Engineer: The target is bacterial glutamine--fructose-6-phosphate aminotransferase [isomerizing].

Target sequence: MQEQIREMIEGYYDAKDFLFVGRGLNFPIALEGALKLKEISYIHAEGYAAGELKHGPIALIDKDMPVMALVPQDAVYQKTISNVEEIRARQGRLLLIGTEGDEHLADLTDDVLYLPKVHEELNPLLYTIPAQLLSYEIANRRGCDVDQPRNLAKSVTVE

Starting minibinder sequence: MTKPERFYQVWDLMEETVFQLVDAIDDYFSDPDITEEDYRREINRLARRYKELAAERYELMRLIFQ

Structure prediction before any mutation:
């Protein structure tokens, strides 16, 4: 997982702004991802409920703004897909986190991270992992412009 | 194990715990020999493990990015 995330962020780890979006149960996960990125880096990141983009943030979306969207195949999947298509129409830089076997996501962007299908009620526990790990990897990559790869902190052995 | 090495291991263990939750649910609904009591005990055990791992992740992040 972490190696794929490191490859995916290489094109946009240094963006000025990031959006994290999710619908329903995915919104708190998107919000946590954005808060984590703000907390551990010096960049502006906002989490939005996907259905609220039209009330403001959609106007900010362009090719220079990465948008991470949580798009599991759950009860709100079709509405989330509609929101992602709106972002794509604005030429937003999409990174999608979705369900393995969802071939439609690959039609929307090359930057798709797939997670196994699980019971919908477990998705928050599963999707929080890449959502927050993405934030950590972005922050780490920005902090490593003068440092060696994989150097998150000074080496200290944990016993 | 270094803090960065453990940090990434904790993420992997959290993912494994979610898959164990999936298996526990699937096993209960497919195996009539699993009692509701044993099922609830296993779910609670896995939930505690996930919470403990998440707390460790938070502490490691605090130490790494302080």
């Amino acid at each position: 997982m972490q190696e794929q995330i490191r490859e995916m962020i290489e094109g946009y780890y240094d963006a000025k702004d990031f959006l994290f979006v999710g619908r329903g149960l995915n919104f708190p996960i998107a919000l946590e991802g954005a808060l984590k990125l703000k907390e551990i880096s010096y960049i502006h990141a906002e989490g939005y409920a996907a259905g609220e983009l039209k009330h403001g943030p959609i106007a900010l979306i362009d090719k220079d703004m990465p948008v991470m969207a949580l798009v599991p195949q759950d009860a709100v999947y079709q509405k989330t897909i509609s929101n992602v298509e709106e972002i794509r129409a604005r030429q937003g830089r999409l990174l999608l986190i979705g369900t393995e076997g969802d071939e439609h996501l690959a039609d929307l962007t090359d930057d798709v991270l797939y997670l196994p299908k699980v019971h919908e009620e477990l998705n928050p526990l599963l999707y929080t992992i890449p959502a927050q790990l993405l934030s950590y990897e972005i922050a780490n990559r920005r902090g490593c412009d003068v440092d060696q790869p994989r150097n998150l902190a000074k080496s200290v052995t944990v016993e | 194990m270094t803090k960065p090495e453990r940090f990434y291991q904790v993420w992997d263990l959290m993912e494994e715990t979610v898959f164990q939750l999936v298996d526990a649910i699937d096993d209960y609904f497919s195996d009539p020999d699993i009692t509701e009591e044993d099922y609830r005990r296993e779910i609670n055990r896995l939930a505690r493990r996930y919470k403990e791992l998440a707390a460790e992740r938070y502490e490691l992040m605090r130490l790494i990015f302080q």

Analyst: Every structure and binding effect we discuss is predicted by computation, not measured.

Engineer: In the first trial, does R57W help or hurt?

Analyst: It hurts predicted binding. Arg57, on the binder's second helix, only grazes target Gln132, and with tryptophan the binder has no reliable placement. The rigid ring may not fit where a flexible chain does. The starting sequence remains the working design.

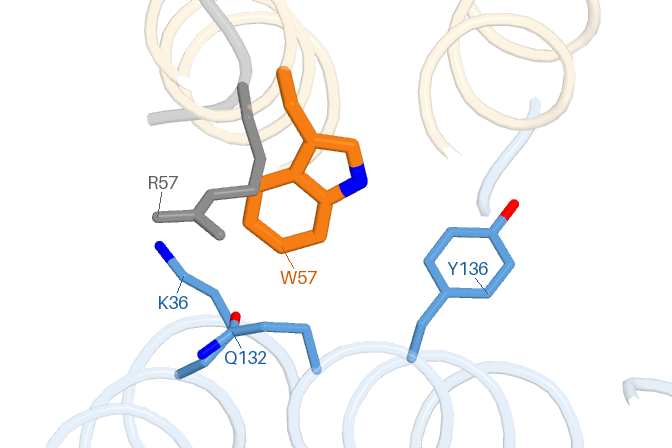
R57W near target Lys36, Gln132 and Tyr136, with the old side chain gray, the new one orange and target residues blue. The close-ups each come from a single predicted structure, whose polar contacts are dashed; the text follows the consensus of the predictions, so the two can differ.

Engineer: Could you tell me whether Y58S tends to improve or spoil binding?

Analyst: It tends to improve it in the predictions, so Y58S joins the working design. Neither residue at this second-helix position keeps a steady hold on the target in this comparison, but binder Glu15 now rests against target Ile129. Removing the bulky ring may let the helices settle differently.

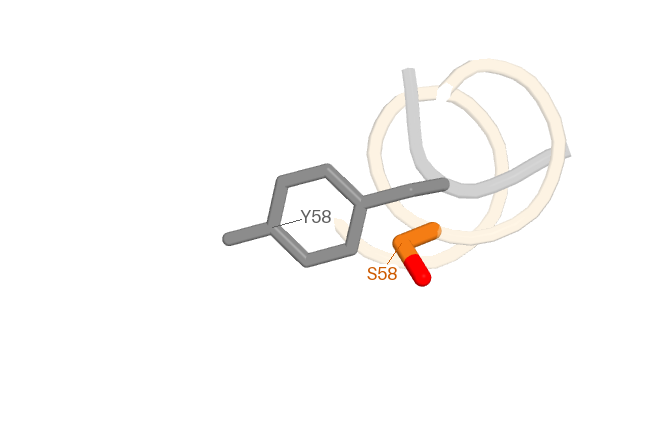
Y58S, with no target residue close enough to be drawn.

Engineer: Does M61V leave affinity intact?

Analyst: Yes, predicted affinity is about the same. Met61, on the binder's second helix, lies against target Lys36 and Ile40. The shorter valine meets target Tyr136 instead, while binder Ile64 loses that ring. The exchange of nonpolar contacts seems roughly even, and Met61 stays.

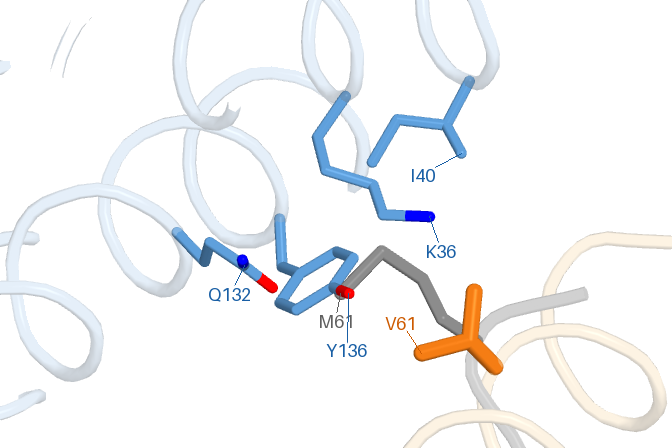
M61V beside target Lys36, Ile40, Gln132 and Tyr136.

Engineer: Would you expect Y8Q+F65G to help the binder engage the target?

Analyst: No, it is expected to hinder engagement severely. Tyr8, on the binder's first helix, touches target Gln2, Leu133 and Tyr136 and hydrogen-bonds to target Arg6 and Glu137. Phe65, ending the second helix, nestles among target Ile40, Tyr136, Ala139 and Asn140. Without these rings no dependable bound arrangement emerges, though this trial cannot divide the blame.

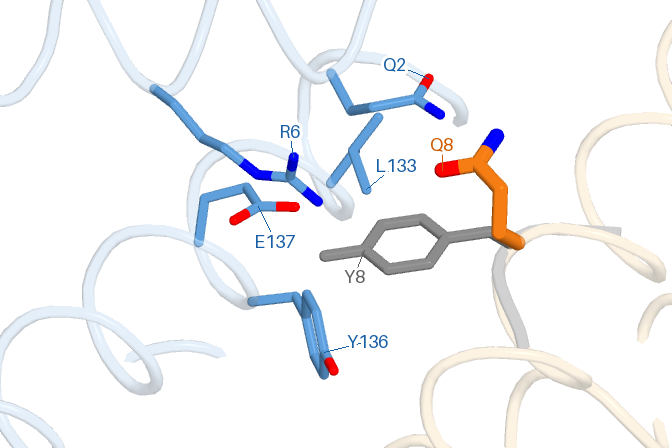
Y8Q laid onto the earlier design's pose, with target Gln2, Arg6, Leu133, Tyr136 and Glu137.

Engineer: Is F65I likely to strengthen binding?

Analyst: No, it is predicted to weaken it. Isoleucine keeps target Ile40 and Tyr136 but misses Ala139 and Asn140. Binder Tyr8 also parts from target Tyr136, and binder Glu15 from target Ile129. Being hydrophobic is apparently insufficient here without the ring's reach, so Phe65 stays.

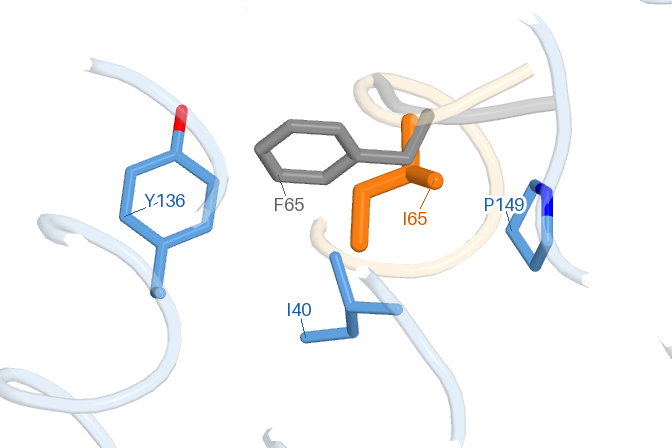
F65I, with the old binder laid onto the new pose, near target Ile40, Tyr136 and Pro149.

Engineer: With Y8I, is binding tightened or loosened?

Analyst: Greatly loosened, going by the prediction, and the binder's position becomes uncertain. Isoleucine has no polar group to replace tyrosine's hydrogen bonds to target Arg6 and Glu137, and no flat ring to lay against the neighboring side chains. This working design seems to depend on some of those interactions.

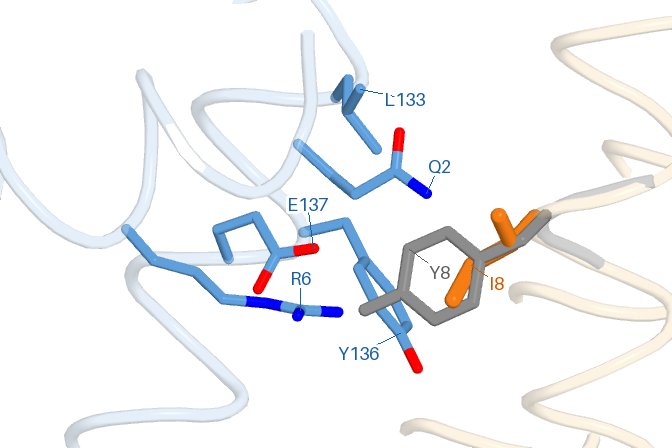
Y8I laid onto the earlier design's pose, with target Gln2, Arg6, Leu133, Tyr136 and Glu137.

Engineer: Does L21V help or hurt?

Analyst: It hurts modelled binding. Both residues at this first-helix position touch target Leu122, but binder Glu15 loses target Ile129. Valine is shorter and branches next to the backbone, which suits a helix less well, so it may support this patch poorly. The change is dropped.

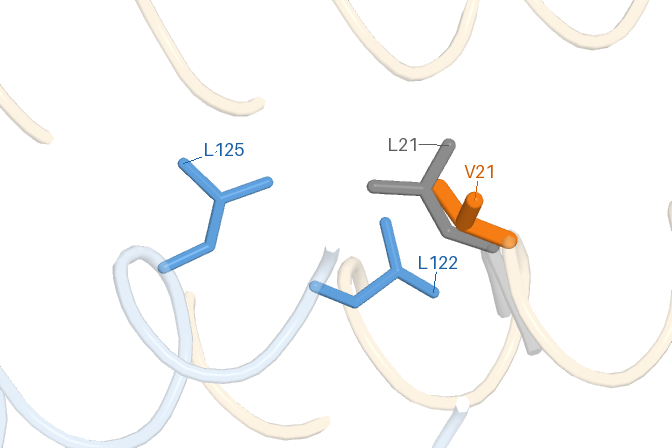
L21V beside target Leu122 and Leu125.

Engineer: Does Y8L+F19Y tend to improve or spoil binding?

Analyst: It tends to spoil predicted binding, and neither first-helix change is kept. Binder Leu8 retains only target Gln2, giving up tyrosine's other packing and its hydrogen bonds, while binder Ile64 loses target Tyr136. Binder Tyr19 covers target Pro116 and Leu126 just as phenylalanine does. That points toward position 8, although the pair cannot prove it.

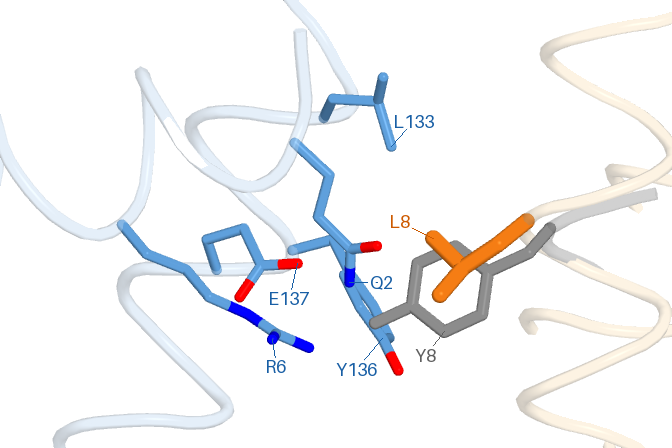
Y8L beside target Gln2, Arg6, Leu133, Tyr136 and Glu137.

Engineer: Does V18Y leave affinity intact?

Analyst: No, computed affinity drops sharply. Val18, midway along the binder's first helix, fits against target Leu125 and Leu126, whereas the tyrosine variant finds no convincing placement. A large ring with a polar tip probably overfills this hydrophobic spot. Val18 stays.

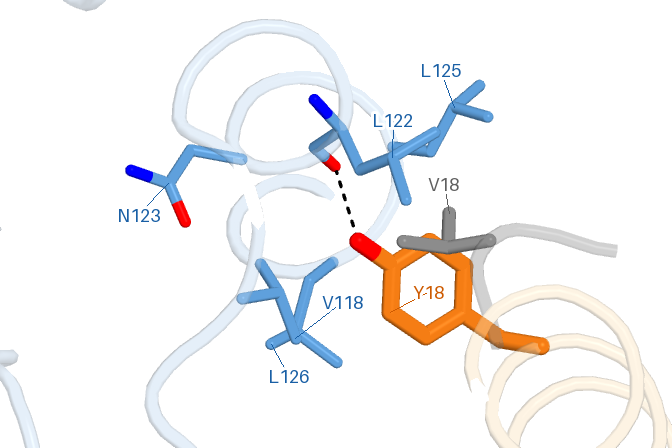
V18Y among target Val118, Leu122, Asn123, Leu125 and Leu126.

Engineer: Would you expect V22L to help engagement?

Analyst: No, the prediction is that it hinders it badly. Val22, a turn further along the binder's first helix, meets Val118 and His119 in a target loop. Leucine keeps them and adds target Leu122, so the contacts alone don't explain the loss. Crowding is one possibility, and valine is retained.

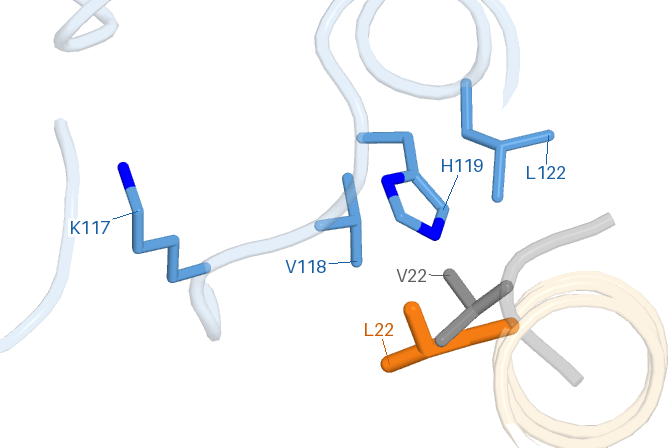
V22L beside target Lys117, Val118, His119 and Leu122.

Engineer: Is Y8D likely to strengthen binding?

Analyst: No, predicted binding is far weaker, with no trustworthy bound structure. Aspartate removes the ring that lies against target Gln2, Leu133 and Tyr136. Its negative charge could in principle pair with target Arg6, but it may fall short or be repelled by target Glu137. Tyr8 stays.

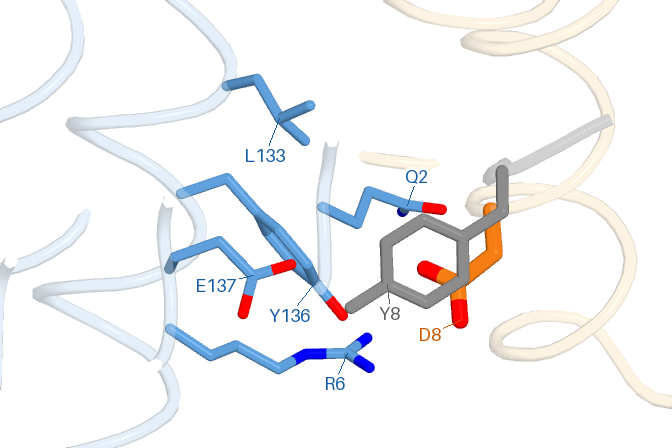
Y8D beside target Gln2, Arg6, Leu133, Tyr136 and Glu137.

Engineer: With L21M, is binding tightened or loosened?

Analyst: Tightened, as modelled, and L21M enters the working design. Leucine reaches only target Leu122, while methionine spans Leu122 and Leu125. Its longer, flexible chain seems to follow this hydrophobic surface well enough to outweigh binder Phe19 losing target Leu126.

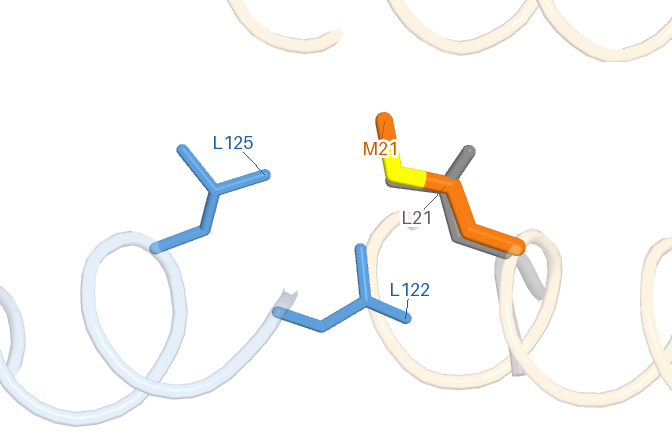
L21M beside target Leu122 and Leu125.

Engineer: Does F7L+A54N help or hurt?

Analyst: It helps predicted binding greatly, and both changes are carried forward. On the binder's first helix, Leu7 keeps phenylalanine's contact with target Tyr136. On the second, Asn54 brushes target Thr128, where alanine has no lasting contact.

Elsewhere, binder Trp11 gains target Tyr136 and binder Met14 gains target Ile129, although binder Arg57 comes near target Lys36, another positive charge. Better seating of the first helix may explain the gain, but neither change can be credited alone.

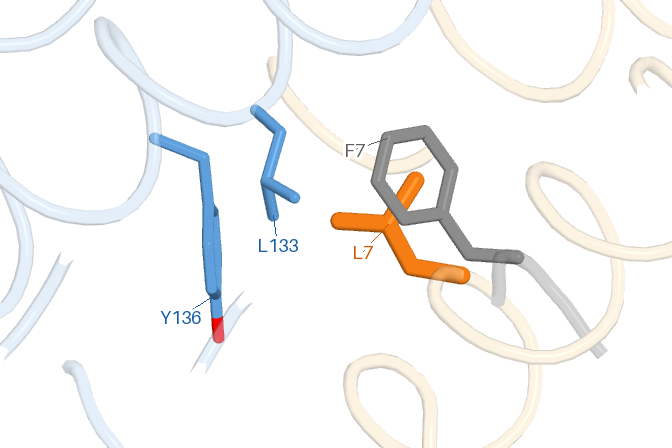
F7L beside target Leu133 and Tyr136.

Engineer: Can you say whether V22A tends to improve or spoil binding?

Analyst: It seems to do neither in the predictions, so Val22 stays. Alanine gives up valine's packing against target Val118 and His119 and only skims His119 and Leu122. Binder Phe19 picks up target Val118 and Leu126, perhaps compensating. Taken with V22L, this suggests the position tolerates shrinking better than growing.

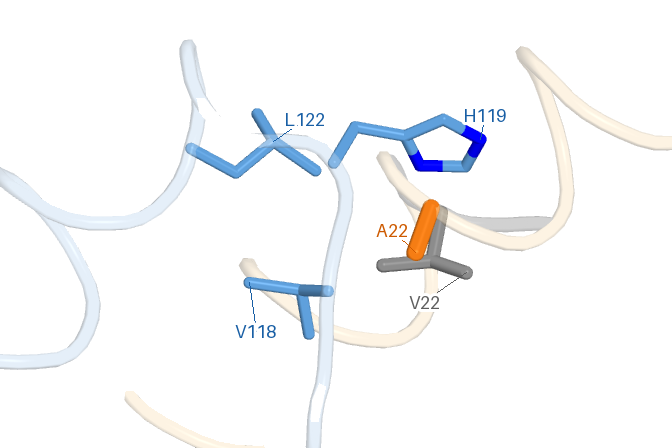
V22A beside target Val118, His119 and Leu122.

Engineer: Does Y8N leave affinity intact?

Analyst: Yes, computed affinity is essentially intact. Asparagine hydrogen-bonds to target Gln2, replacing tyrosine's packing with target Gln2 and Tyr136 and its bonds to target Arg6 and Glu137. Binder Trp11 also loses target Ile129, and binder Met61 loses target Gln132.

The new bond may compensate, or this working design may rely less on Tyr8 than the earlier one does. The trials don't separate those explanations, and Tyr8 is kept.

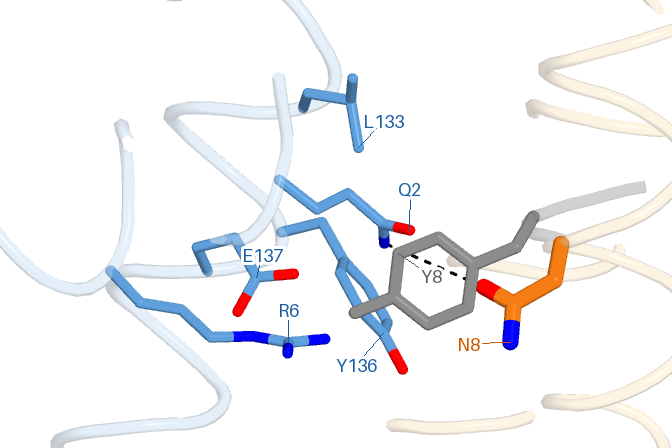
Y8N beside target Gln2, Arg6, Leu133, Tyr136 and Glu137.

Engineer: Would you expect R62Q to help engagement?

Analyst: No, modelled engagement seems unaffected. Arg62, on the binder's second helix, makes only glancing contact with target Glu39, and glutamine is similarly marginal against target Lys36 and Glu39. The positive charge apparently contributes little, despite the nearby acid. The change is not adopted.

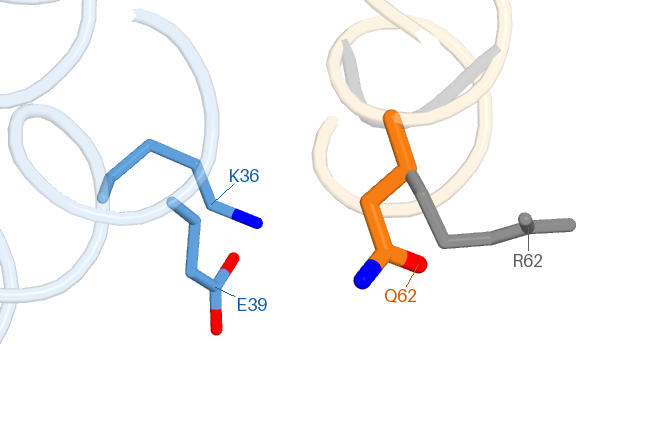
R62Q beside target Lys36 and Glu39.

Engineer: Is Y50W likely to strengthen binding?

Analyst: No, it is predicted to be about neutral. Tyr50, on the binder's second helix, leans on target Leu125 and hydrogen-bonds to its backbone. Tryptophan loses the bond but covers target Thr128 as well as Leu125, while binder Met61 loses target Gln132. The broader ring may offset those losses. Tyr50 stays.

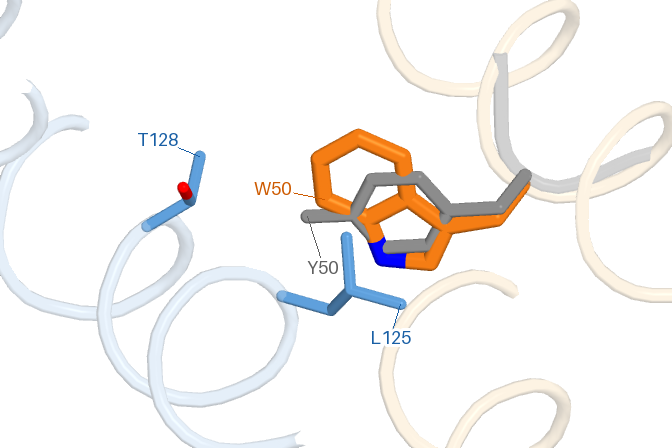
Y50W beside target Leu125 and Thr128.

Engineer: With R62K+F65I, is binding tightened or loosened?

Analyst: Loosened, by the look of the prediction, so neither is kept. Binder Lys62 loses arginine's faint touch on target Glu39. Binder Ile65 holds target Ile40 and Tyr136 but gives up Ala139, Asn140 and Leu152. Binder Ser58 also loses a hydrogen bond that the working design makes to target Lys36, and binder Met61 leaves target Gln132. Since F65I alone hurts in the earlier trial, it is the likelier cause.

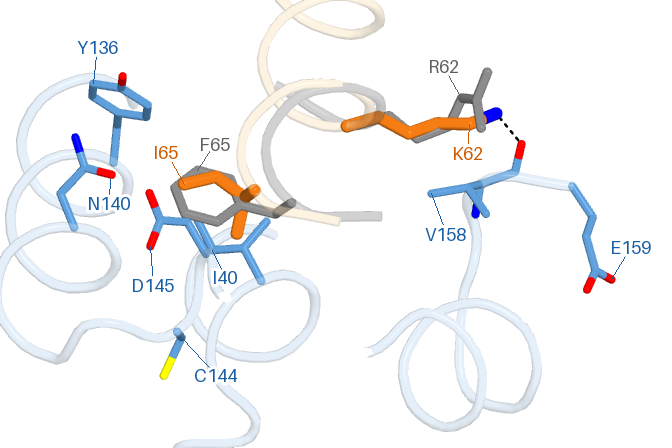
R62K+F65I, with the old binder laid onto the new pose, near target Ile40, Tyr136, Asn140, Cys144, Asp145, Val158 and Glu159.

Engineer: Does F19Y alone help or hurt?

Analyst: Neither, as computed. Binder Phe19 sits against target Pro116, and tyrosine keeps that contact while adding target Leu126. The hydroxyl seems tolerated without clear benefit, which supports Y8L as the cause of the earlier paired loss. Phe19 stays.

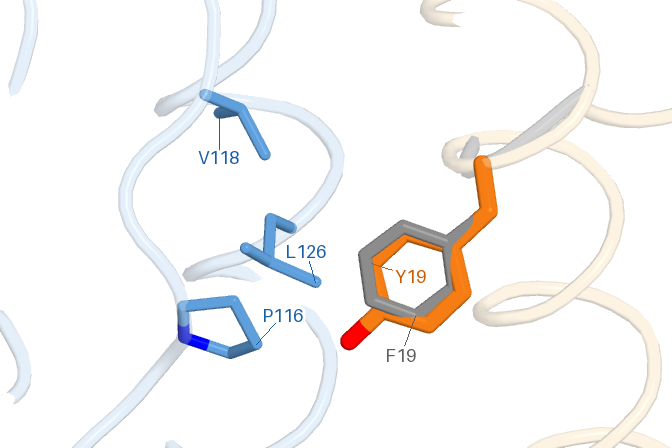
F19Y beside target Pro116, Val118 and Leu126.

Engineer: Which design ranks best overall?

Analyst: The one carrying F7L+L21M+A54N+Y58S, which is predicted to bind far better than the start and has a confidently modelled interface.

Its sequence is: MTKPERLYQVWDLMEETVFQMVDAIDDYFSDPDITEEDYRREINRLARRYKELNAERSELMRLIFQ

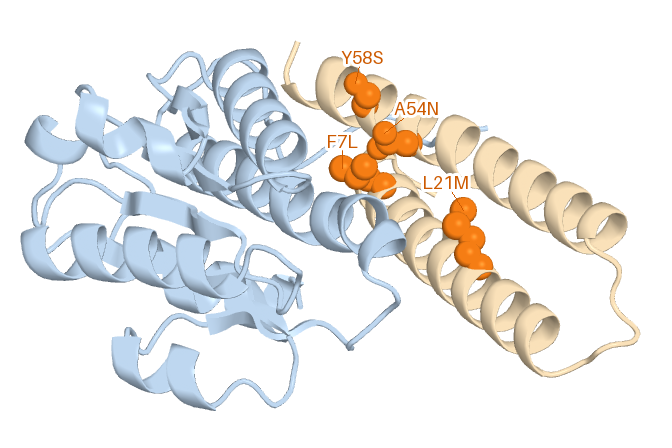
The whole final complex, with the target pale blue, the binder pale orange and the side chains that differ from the start as orange spheres.

Engineer: What does this target want from a binder?

Analyst: The predictions favor a closely fitted hydrophobic face on the binder's first helix. Compact Val18 suits target Leu125 and Leu126, flexible Met21 spans target Leu122 and Leu125, and a small residue at 22 suits the target loop around His119. Binder Trp11 lies across target Ile129, Gln132, Leu133 and Tyr136, and binder Asp26 hydrogen-bonds to target His119, though neither position is varied. At binder position 8, tyrosine supplies packing and hydrogen bonds together. Asparagine is the only replacement that holds level, and it is tried only in the best design.

On the binder's second helix, the predictions favor Phe65 reaching across target Ile40, Tyr136, Ala139 and Asn140, and accept tyrosine or tryptophan at 50 against target Leu125. They prefer serine to tyrosine at 58, and favor Leu7 with Asn54 as a pair. Binder positions 19, 61 and 62 tolerate the single changes tried.

The changes to avoid are extra bulk at 18 or 22, tryptophan at 57, valine at 21, isoleucine at 65, and isoleucine, aspartate or probably leucine at 8. An added contact does not guarantee better predicted binding, since the side chain must apparently also fit the space the target leaves.